Researcher: The target is a nucleotide-binding universal stress protein of the UspA family, from Lachnospiraceae.

Target sequence: MKKIVIPIDGSEFSERAMKKGKEFAENQDYNIVLVTVVNYTFPIFPVETTDYAKKIYNYKYSLSAKMKESAEEYLKKGKESFGELSGKVETVLLEGNPAEKILEYLDTDDIETDAGDQDEIAMIIMGSSGISSSRVQRFILGSVTLKVLQYAKQPVLVVK

Starting minibinder: NSDDEGSVFAVGLQYKGERHYFRRDEDGEVVEVEIKDDELVVIEDSSFDLAEAEKLIELFENN

The two are predicted to dock like this:
């Protein structure tokens, strides 16, 4: 079964990417994979006391849990937005650097095994930017989109 | 132009073993571009068959 991978981040640009992916799934036999990457930033501290370390750990844990919950909500709402086609939509949450993890995901699905199923990723659909901005956004792609466009081996479709 | 929402801005694909990038210019014509210094830069004397590029990008536009 062929798959279309759509990275999303809750922005209007990723919504437009999902809308384009829905058009493909309505007309052809594709499965959709919605991907969100959460990038936790953890400061490195010279930690000498258990009380200070506990406070920093609890704060970082609370922030990461909130970011994960938000990502799960984007994925859930994204899947629901496909309506009758939501049964063809799966969601994937990755953790780390967004461009790096998306590209790793794309490479892992290309590995063939004698014992396993092979799902072909037919294309990736991305928005032009992950951050809404002024008039300049027409001519500037986001850094994640640029890296995926440049380094993915599959076709990459960037929508406005 | 707000009527362009959801339309194809750019495509990257493998063709004959090489990665190629295309976008539409302001007149709607397909141009080949390269990624240079985090920007899409038009390749003015592209040797790519632009009629073929037009067909490829239209497949993504019209599904």
């Amino acid at each position: 079964m062929k798959k279309i991978v759509i990275p999303i981040d809750g922005s209007e640009f990723s919504e437009r990417a999902m809308k384009k992916g829905k058009e493909f799934a309505e007309n052809q036999d594709y499965n959709i994979v919605l991907v969100t990457v959460v990038n936790y930033t953890f400061p490195i501290f010279p930690v000498e006391t258990t009380d200070y370390a506990k406070k920093i750990y609890n704060y970082k844990y609370s922030l990461s849990a909130k970011m994960k919950e938000s990502a799960e909500e984007y994925l859930k709402k994204g899947k629901e937005s496909f309506g009758e086609l939501s049964g063809k939509v799966e969601t994937v949450l990755l953790e780390g650097n967004p461009a790096e993890k998306i590209l790793e995901y794309l490479d892992t699905d290309d590995i063939e095994t004698d014992a396993g199923d092979q799902d072909e990723i037919a294309m990736i659909i991305m928005g032009s930017s992950g951050i809404s901005s002024s008039r300049v956004q027409r001519f500037i792609l986001g850094s994640v989109t640029l890296k995926v466009l440049q380094y993915a081996k599959q076709p990459v479709l960037v929508v406005k | 132009n707000s009527d362009d929402e959801g339309s194809v801005f750019a495509v990257g694909l493998q063709y004959k073993g090489e990665r190629h990038y295309f976008r539409r210019d302001e007149d709607g014509e397909v141009v080949e571009v390269e990624i240079k210094d985090d920007e899409l830069v038009v390749i003015e004397d592209s040797s790519f068959d632009l009629a073929e590029a037009e067909k490829l990008i239209e497949l993504f536009e019209n599904n």

Modeller: All structures and outcomes here are computed predictions, not measurements.

Researcher: The first round puts phenylalanine in place of binder Leu40, which rests against target Leu141. What happens?

Modeller: It scores below the starting design. The ring keeps that contact and reaches target Leu149, but binder Asp4 loses its salt bridge to target Lys160. Extra bulk may shift the fit.

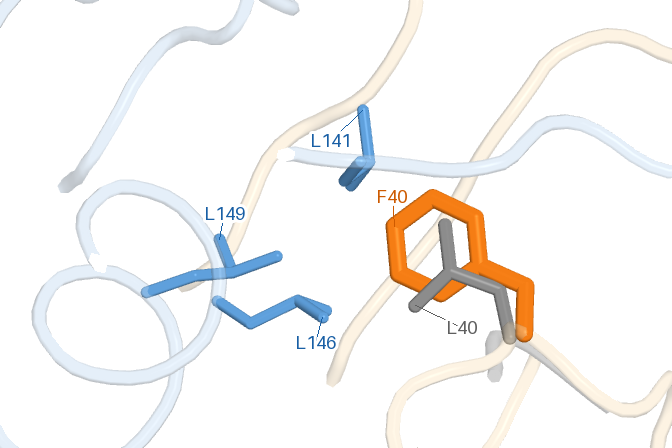
Phenylalanine in place of Leu40, with the old side chain gray, the new one orange, and target Leu141, Leu146 and Leu149 blue. Throughout, dashed lines are the polar contacts of just the one model drawn; some don't hold up in repeat predictions, and the text doesn't count them.

Researcher: And tryptophan in place of Ala10, whose backbone pairs with target Val158?

Modeller: The predicted effect is negative. Tryptophan keeps the pairing and packs against target Phe139 and Val158, but binder Phe9 loses its packing with target Leu141 and Val158. The large ring probably displaces its neighbour.

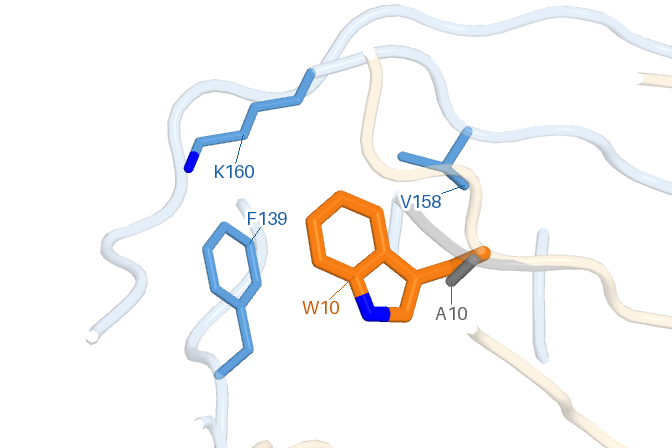
Tryptophan in place of Ala10, near target Phe139 and Val158.

Researcher: Binder Arg19 hydrogen-bonds to the target backbone at Leu149, Ala152 and Gln154. What about lysine in its place?

Modeller: It ranks about level, so the parent, the best design so far, stays. Lysine bonds to the backbone of target Leu149, Gln150 and Ala152, suggesting that either positively charged donor suits these carbonyls.

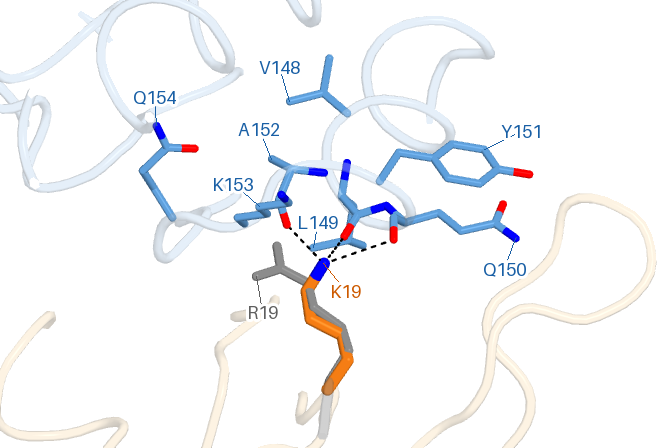
Lysine in place of Arg19, beside target Val148 through Gln154.

Researcher: Next come phenylalanine in place of Tyr21, leucine in place of Ile35 and alanine in place of Glu61. What do the originals touch?

Modeller: Tyr21 and Ile35 lie against target Leu149 and Gln150, with Tyr21 also bonding to the latter's backbone. Glu61's backbone bonds to target Lys20. The combination ranks lower. Both bonds disappear and Leu35 retains only Gln150, though any of these losses could be responsible.

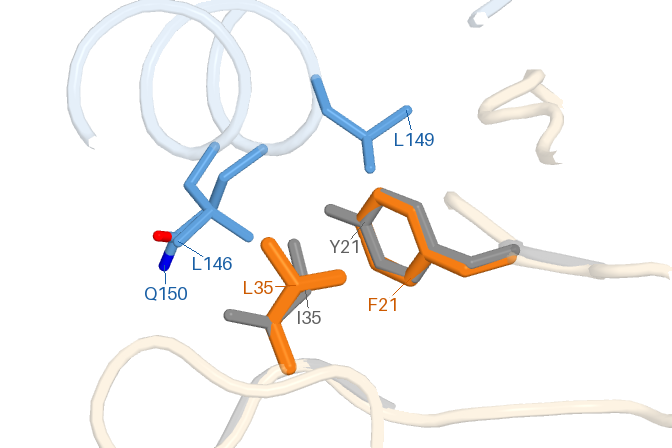
Leucine in place of Ile35 and phenylalanine in place of Tyr21, near target Leu149 and Gln150.

Researcher: What about alanine in place of Val8, a loop residue grazing target Leu157, Val158 and Val159?

Modeller: That scores below the parent. Alanine also makes only glancing contact, and binder Glu39 gains a salt bridge to target Arg138. The contacts don't explain the drop.

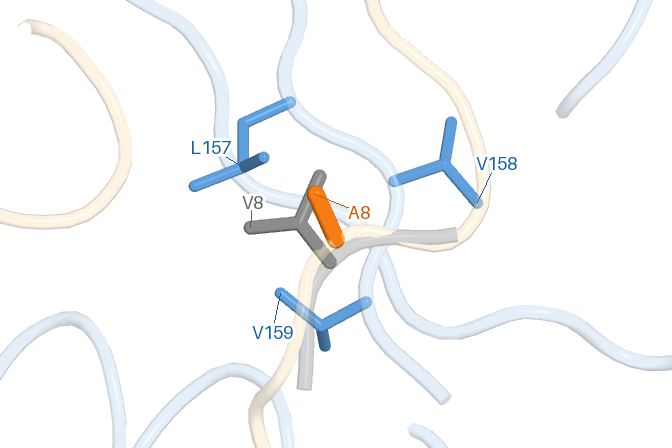
Alanine in place of Val8, near target Leu157, Val158 and Val159.

Researcher: And leucine in place of Val11, on the first strand, just brushing target Leu149, Val156 and Leu157?

Modeller: It scores above the parent and is carried forward. Leucine packs against target Leu157, so its longer reach probably improves the hydrophobic fit, despite the loss of binder Asp4's salt bridge.

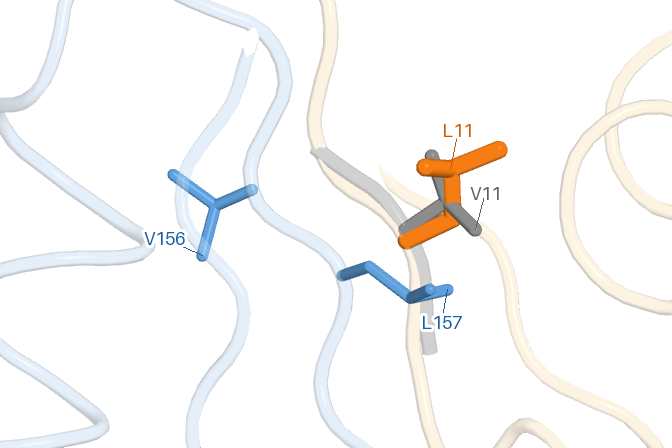
Leucine in place of Val11, near target Val156 and Leu157.

Researcher: Binder Arg19 now bonds to the backbone of target Leu149, Ala152, Lys153 and Gln154. How does phenylalanine fare in its place?

Modeller: It ranks lower. The ring leans on target Lys153 but cannot donate hydrogen bonds, which likely explains why it falls short where lysine holds level.

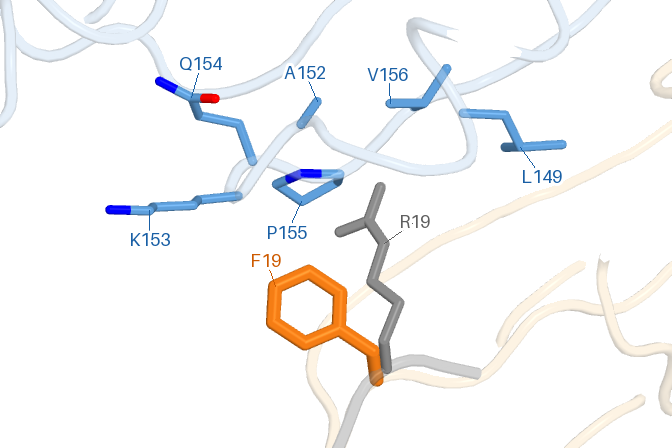
Phenylalanine in place of Arg19, near target Leu149, Ala152, Lys153 and Gln154.

Researcher: What about aspartate in place of Gln14, which skims target Lys153?

Modeller: The predicted effect is roughly neutral, and the parent stays. Aspartate hardly reaches that lysine either, so the opposite charges probably contribute little.

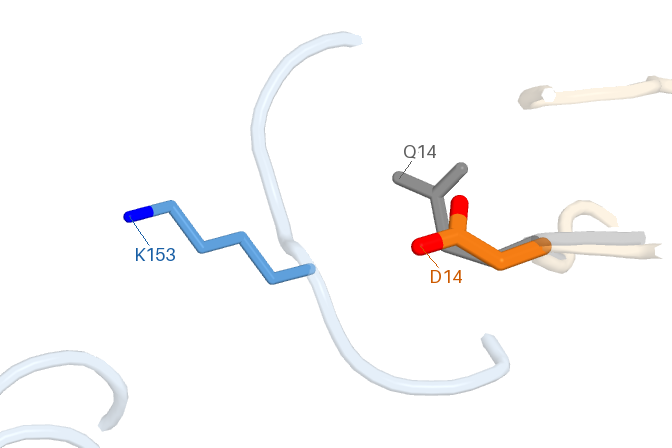
Aspartate in place of Gln14, near target Lys153.

Researcher: Now take serine in place of Gly6, glutamate in place of Ser7 and valine in place of Glu39.

Modeller: Gly6 grazes target Lys20, Val159 and Lys160, Ser7 pairs backbones with Lys160, and Glu39 brushes target Leu146. Together the replacements rank higher and join the parent. Ser6 and Glu7 both bond to Lys160 through their backbones, although Glu7 sits near the like-charged target Glu23. Val39 makes only light contact, but neighbouring Leu40 gains a backbone bond to target Phe139 and packing with Phe139 and Leu149. Valine's preference for strands may settle the binder's fourth strand, but its contribution isn't isolated.

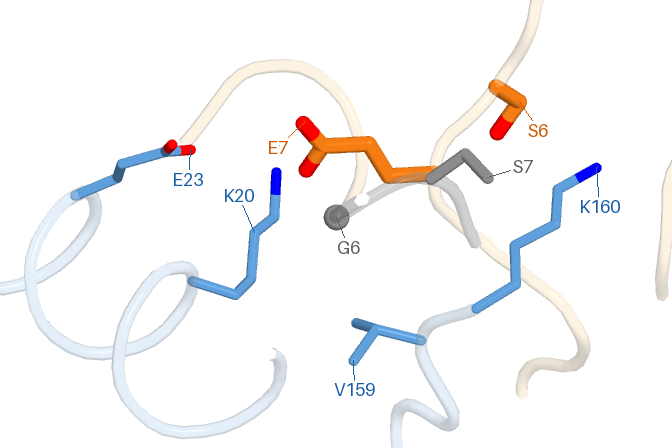
Glutamate in place of Ser7 and serine in place of Gly6, near target Glu23 and Lys160.

Researcher: What of valine in place of that Glu7, isoleucine in place of Arg23 and leucine in place of Ile35?

Modeller: Arg23 rests on target Phe139, and Ile35 on target Leu146 and Gln150. This scores far below the parent. The new residues keep that packing and the backbone bond at position 7, while binder Phe9 loses Phe139. The contacts hardly account for so large a fall.

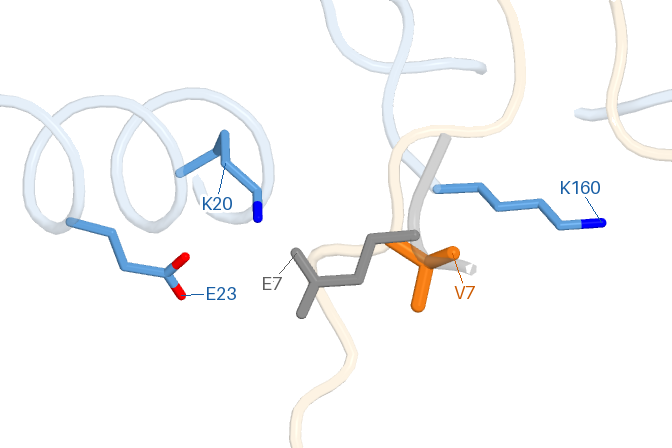
Valine in place of Glu7, near target Lys20, Glu23 and Lys160.

Researcher: And valine in place of Ala10, glutamate in place of Leu59 and valine in place of Phe60?

Modeller: Ala10 pairs with target Val158. On the binder's helix, Leu59 grazes target Phe24, while Phe60 covers target Met123, Pro155 and Leu157. The predicted effect is strongly negative. Val10 adds packing, but Glu59 has no stable contact and Val60 misses Pro155. Poorer coverage of that hydrophobic patch may contribute.

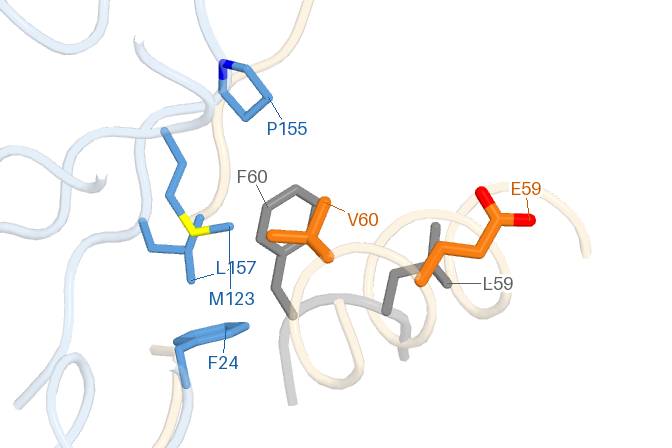
Valine in place of Phe60 and glutamate in place of Leu59, near target Phe24, Met123, Pro155 and Leu157.

Researcher: What does valine in place of Phe60 do alone, over that same patch?

Modeller: It ranks far lower. Valine reaches only target Leu157, so the ring's breadth appears important for spanning the patch.

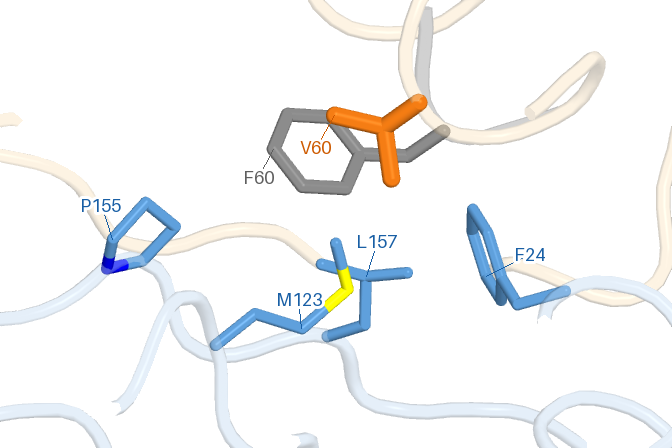
Valine in place of Phe60, near target Met123, Pro155 and Leu157.

Researcher: This round has valine in place of Ala10, phenylalanine in place of Tyr21 and proline in place of Leu40.

Modeller: The originals bond to the target backbone at Val158, Gln150 and Phe139 respectively, and Leu40 packs among target Phe139, Leu141 and Leu149. The variant scores far below the parent. Val10 keeps its bond, Phe21 loses its own, and Pro40 touches only Leu141. Binder Val42 also unpairs from target Gln137. Proline lacks a backbone NH and plausibly disrupts strand pairing, though its share is uncertain.

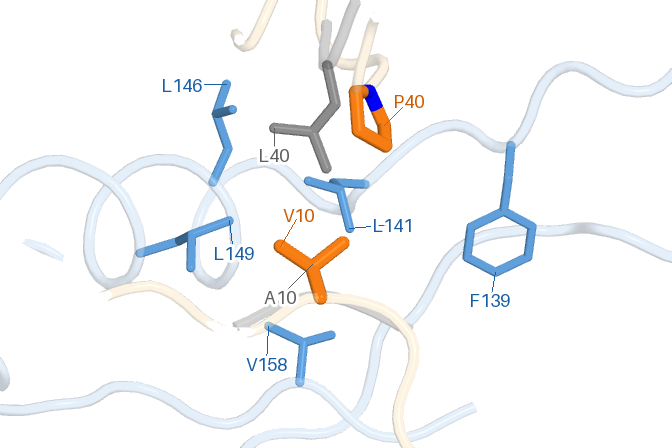
Proline in place of Leu40 and valine in place of Ala10, near target Phe139, Leu141, Leu149 and Val158.

Researcher: How about lysine in place of Ala10, glycine in place of Leu13 and isoleucine in place of Val39?

Modeller: Ala10 pairs with target Val158, Leu13 sits against target Pro155, and Val39 skims target Arg138 through Ile140 and Leu146. The design ranks far lower. No reliable binding arrangement emerges, so its contacts are unknown. A charge near hydrophobic residues and a flexible glycine might both unsettle the first strand.

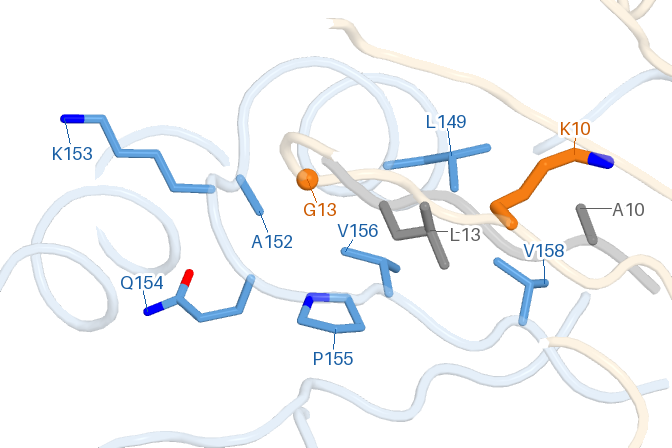
Lysine in place of Ala10 and glycine in place of Leu13, laid onto the parent's pose near target Pro155 and Val158.

Researcher: And phenylalanine in place of Tyr21 alone, where tyrosine packs against target Leu149 and Gln150 and bonds to the latter's backbone?

Modeller: The predicted effect is large and negative. The ring's packing survives, but the hydrogen bond goes, as does binder Val42's pairing with target Gln137. Only a hydroxyl is removed, so it probably acts as an anchor.

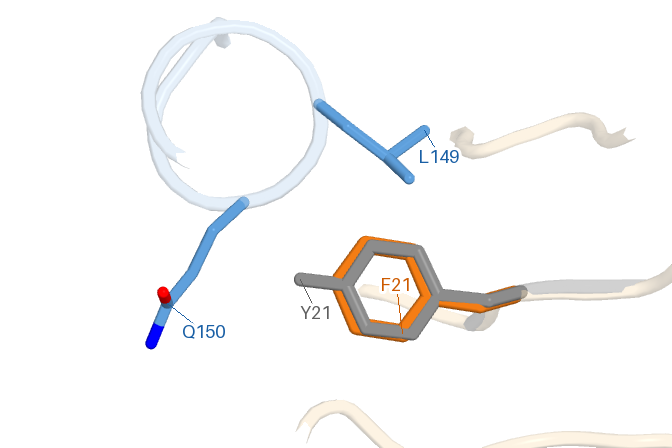
Phenylalanine in place of Tyr21, near target Leu149 and Gln150.

Researcher: What about alanine in place of Leu13, against target Pro155?

Modeller: It scores far below the parent. Alanine still touches the proline, but presumably buries much less of it, and binder Leu40 loses target Leu149.

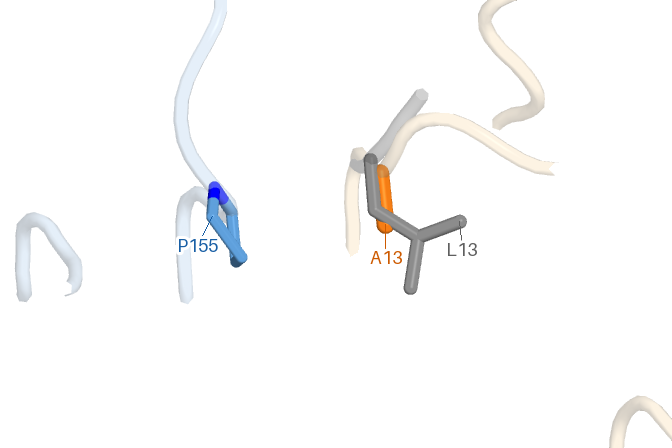
Alanine in place of Leu13, near target Pro155.

Researcher: Next are methionine in place of Glu7, isoleucine in place of Arg23 and aspartate in place of Phe60.

Modeller: The originals meet target Lys160, Phe139 and the Met123 patch respectively. This ranks much lower. Met7 keeps the backbone bond and Ile23 the packing, but Asp60 finds no lasting partner. A short, charged side chain likely suits the patch poorly, consistent with the cost of valine there.

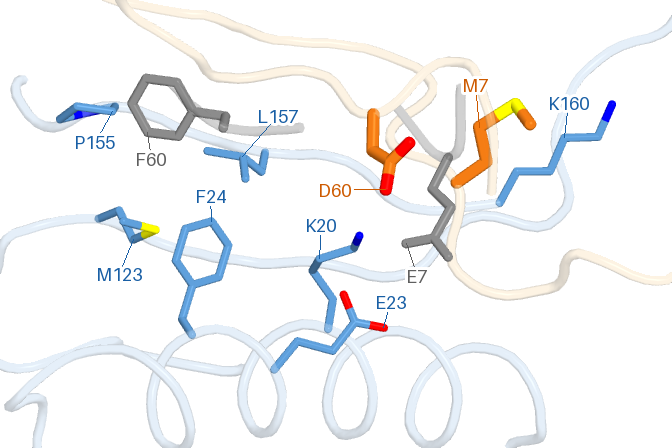
Methionine in place of Glu7 and aspartate in place of Phe60, with target Met123, Pro155, Leu157 and Lys160.

Researcher: And lysine in place of Glu26, phenylalanine in place of Ile35 and lysine in place of Glu61?

Modeller: Glu26 bonds to target Ser134, Ile35 lies on target Leu146 and Gln150, and Glu61's backbone bonds to target Lys20. The predicted effect is strongly negative. Both bonds vanish. Phe35 adds target Leu149, but binder Leu40 comes away from target Phe139. Either the charge reversals or crowding could be responsible.

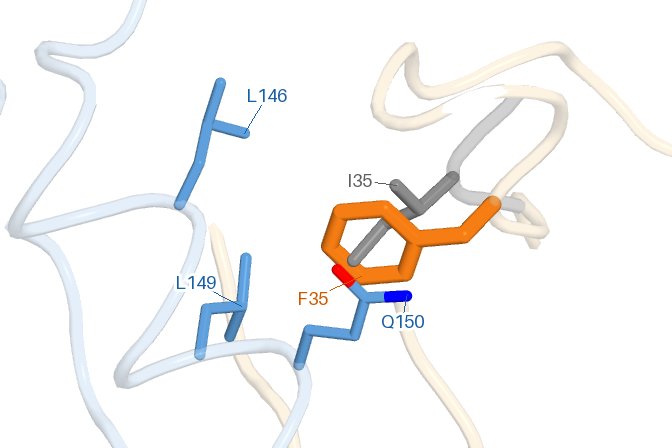
Phenylalanine in place of Ile35, near target Leu146, Leu149 and Gln150.

Researcher: What about glutamate in place of Val8, threonine in place of Arg23 and isoleucine in place of Phe60?

Modeller: Val8 now packs against target Leu157, Arg23 against target Phe139, and Phe60 over its patch. The set scores far below the parent. Glu8 forms salt bridges with target Arg138 and Lys160, but Thr23 makes scant contact, Ile60 keeps only Leu157, and binder Phe9 loses target Phe139 and Leu141. The salt bridges apparently cannot offset the lost packing.

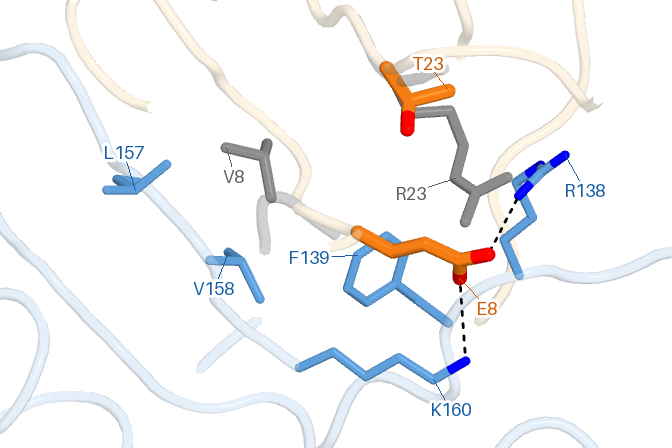
Glutamate in place of Val8 and threonine in place of Arg23, near target Arg138, Phe139 and Lys160.

Researcher: Which design is best overall?

Modeller: The one with serine in place of Gly6, glutamate in place of Ser7, leucine in place of Val11 and valine in place of Glu39. It ranks far higher than the start, with a confidently predicted interface.

Final sequence: NSDDESEVFALGLQYKGERHYFRRDEDGEVVEVEIKDDVLVVIEDSSFDLAEAEKLIELFENN

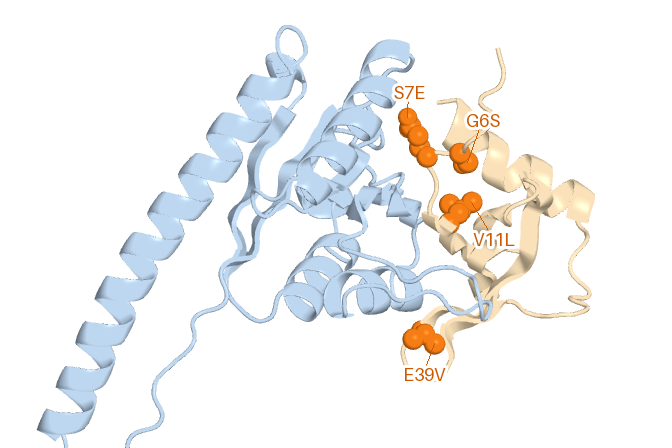
The final complex, with the target pale blue, the binder pale orange and side chains that differ from the start as orange spheres.

Researcher: What does this target want from a binder?

Modeller: The predictions favor backbone pairing along two stretches: binder positions 7 to 12 with target Val156, Val158 and Lys160, and binder Leu40 and Val42 with target Phe139 and Gln137. Around these they favor well-sized hydrophobic side chains, with binder Leu11, Leu13 and Phe60 covering the target's Met123, Pro155 and Leu157 patch, and binder Phe9 against target Phe139, Leu141 and Val158. Target backbone carbonyls appear to want donors: tyrosine at binder position 21, and arginine or lysine at 19.

They argue against shrinking binder Leu13 or Phe60, removing those donors, or putting large rings at 10 or 40. Proline at 40 and aspartate at 60 also look unfavorable, though both appear only in combinations.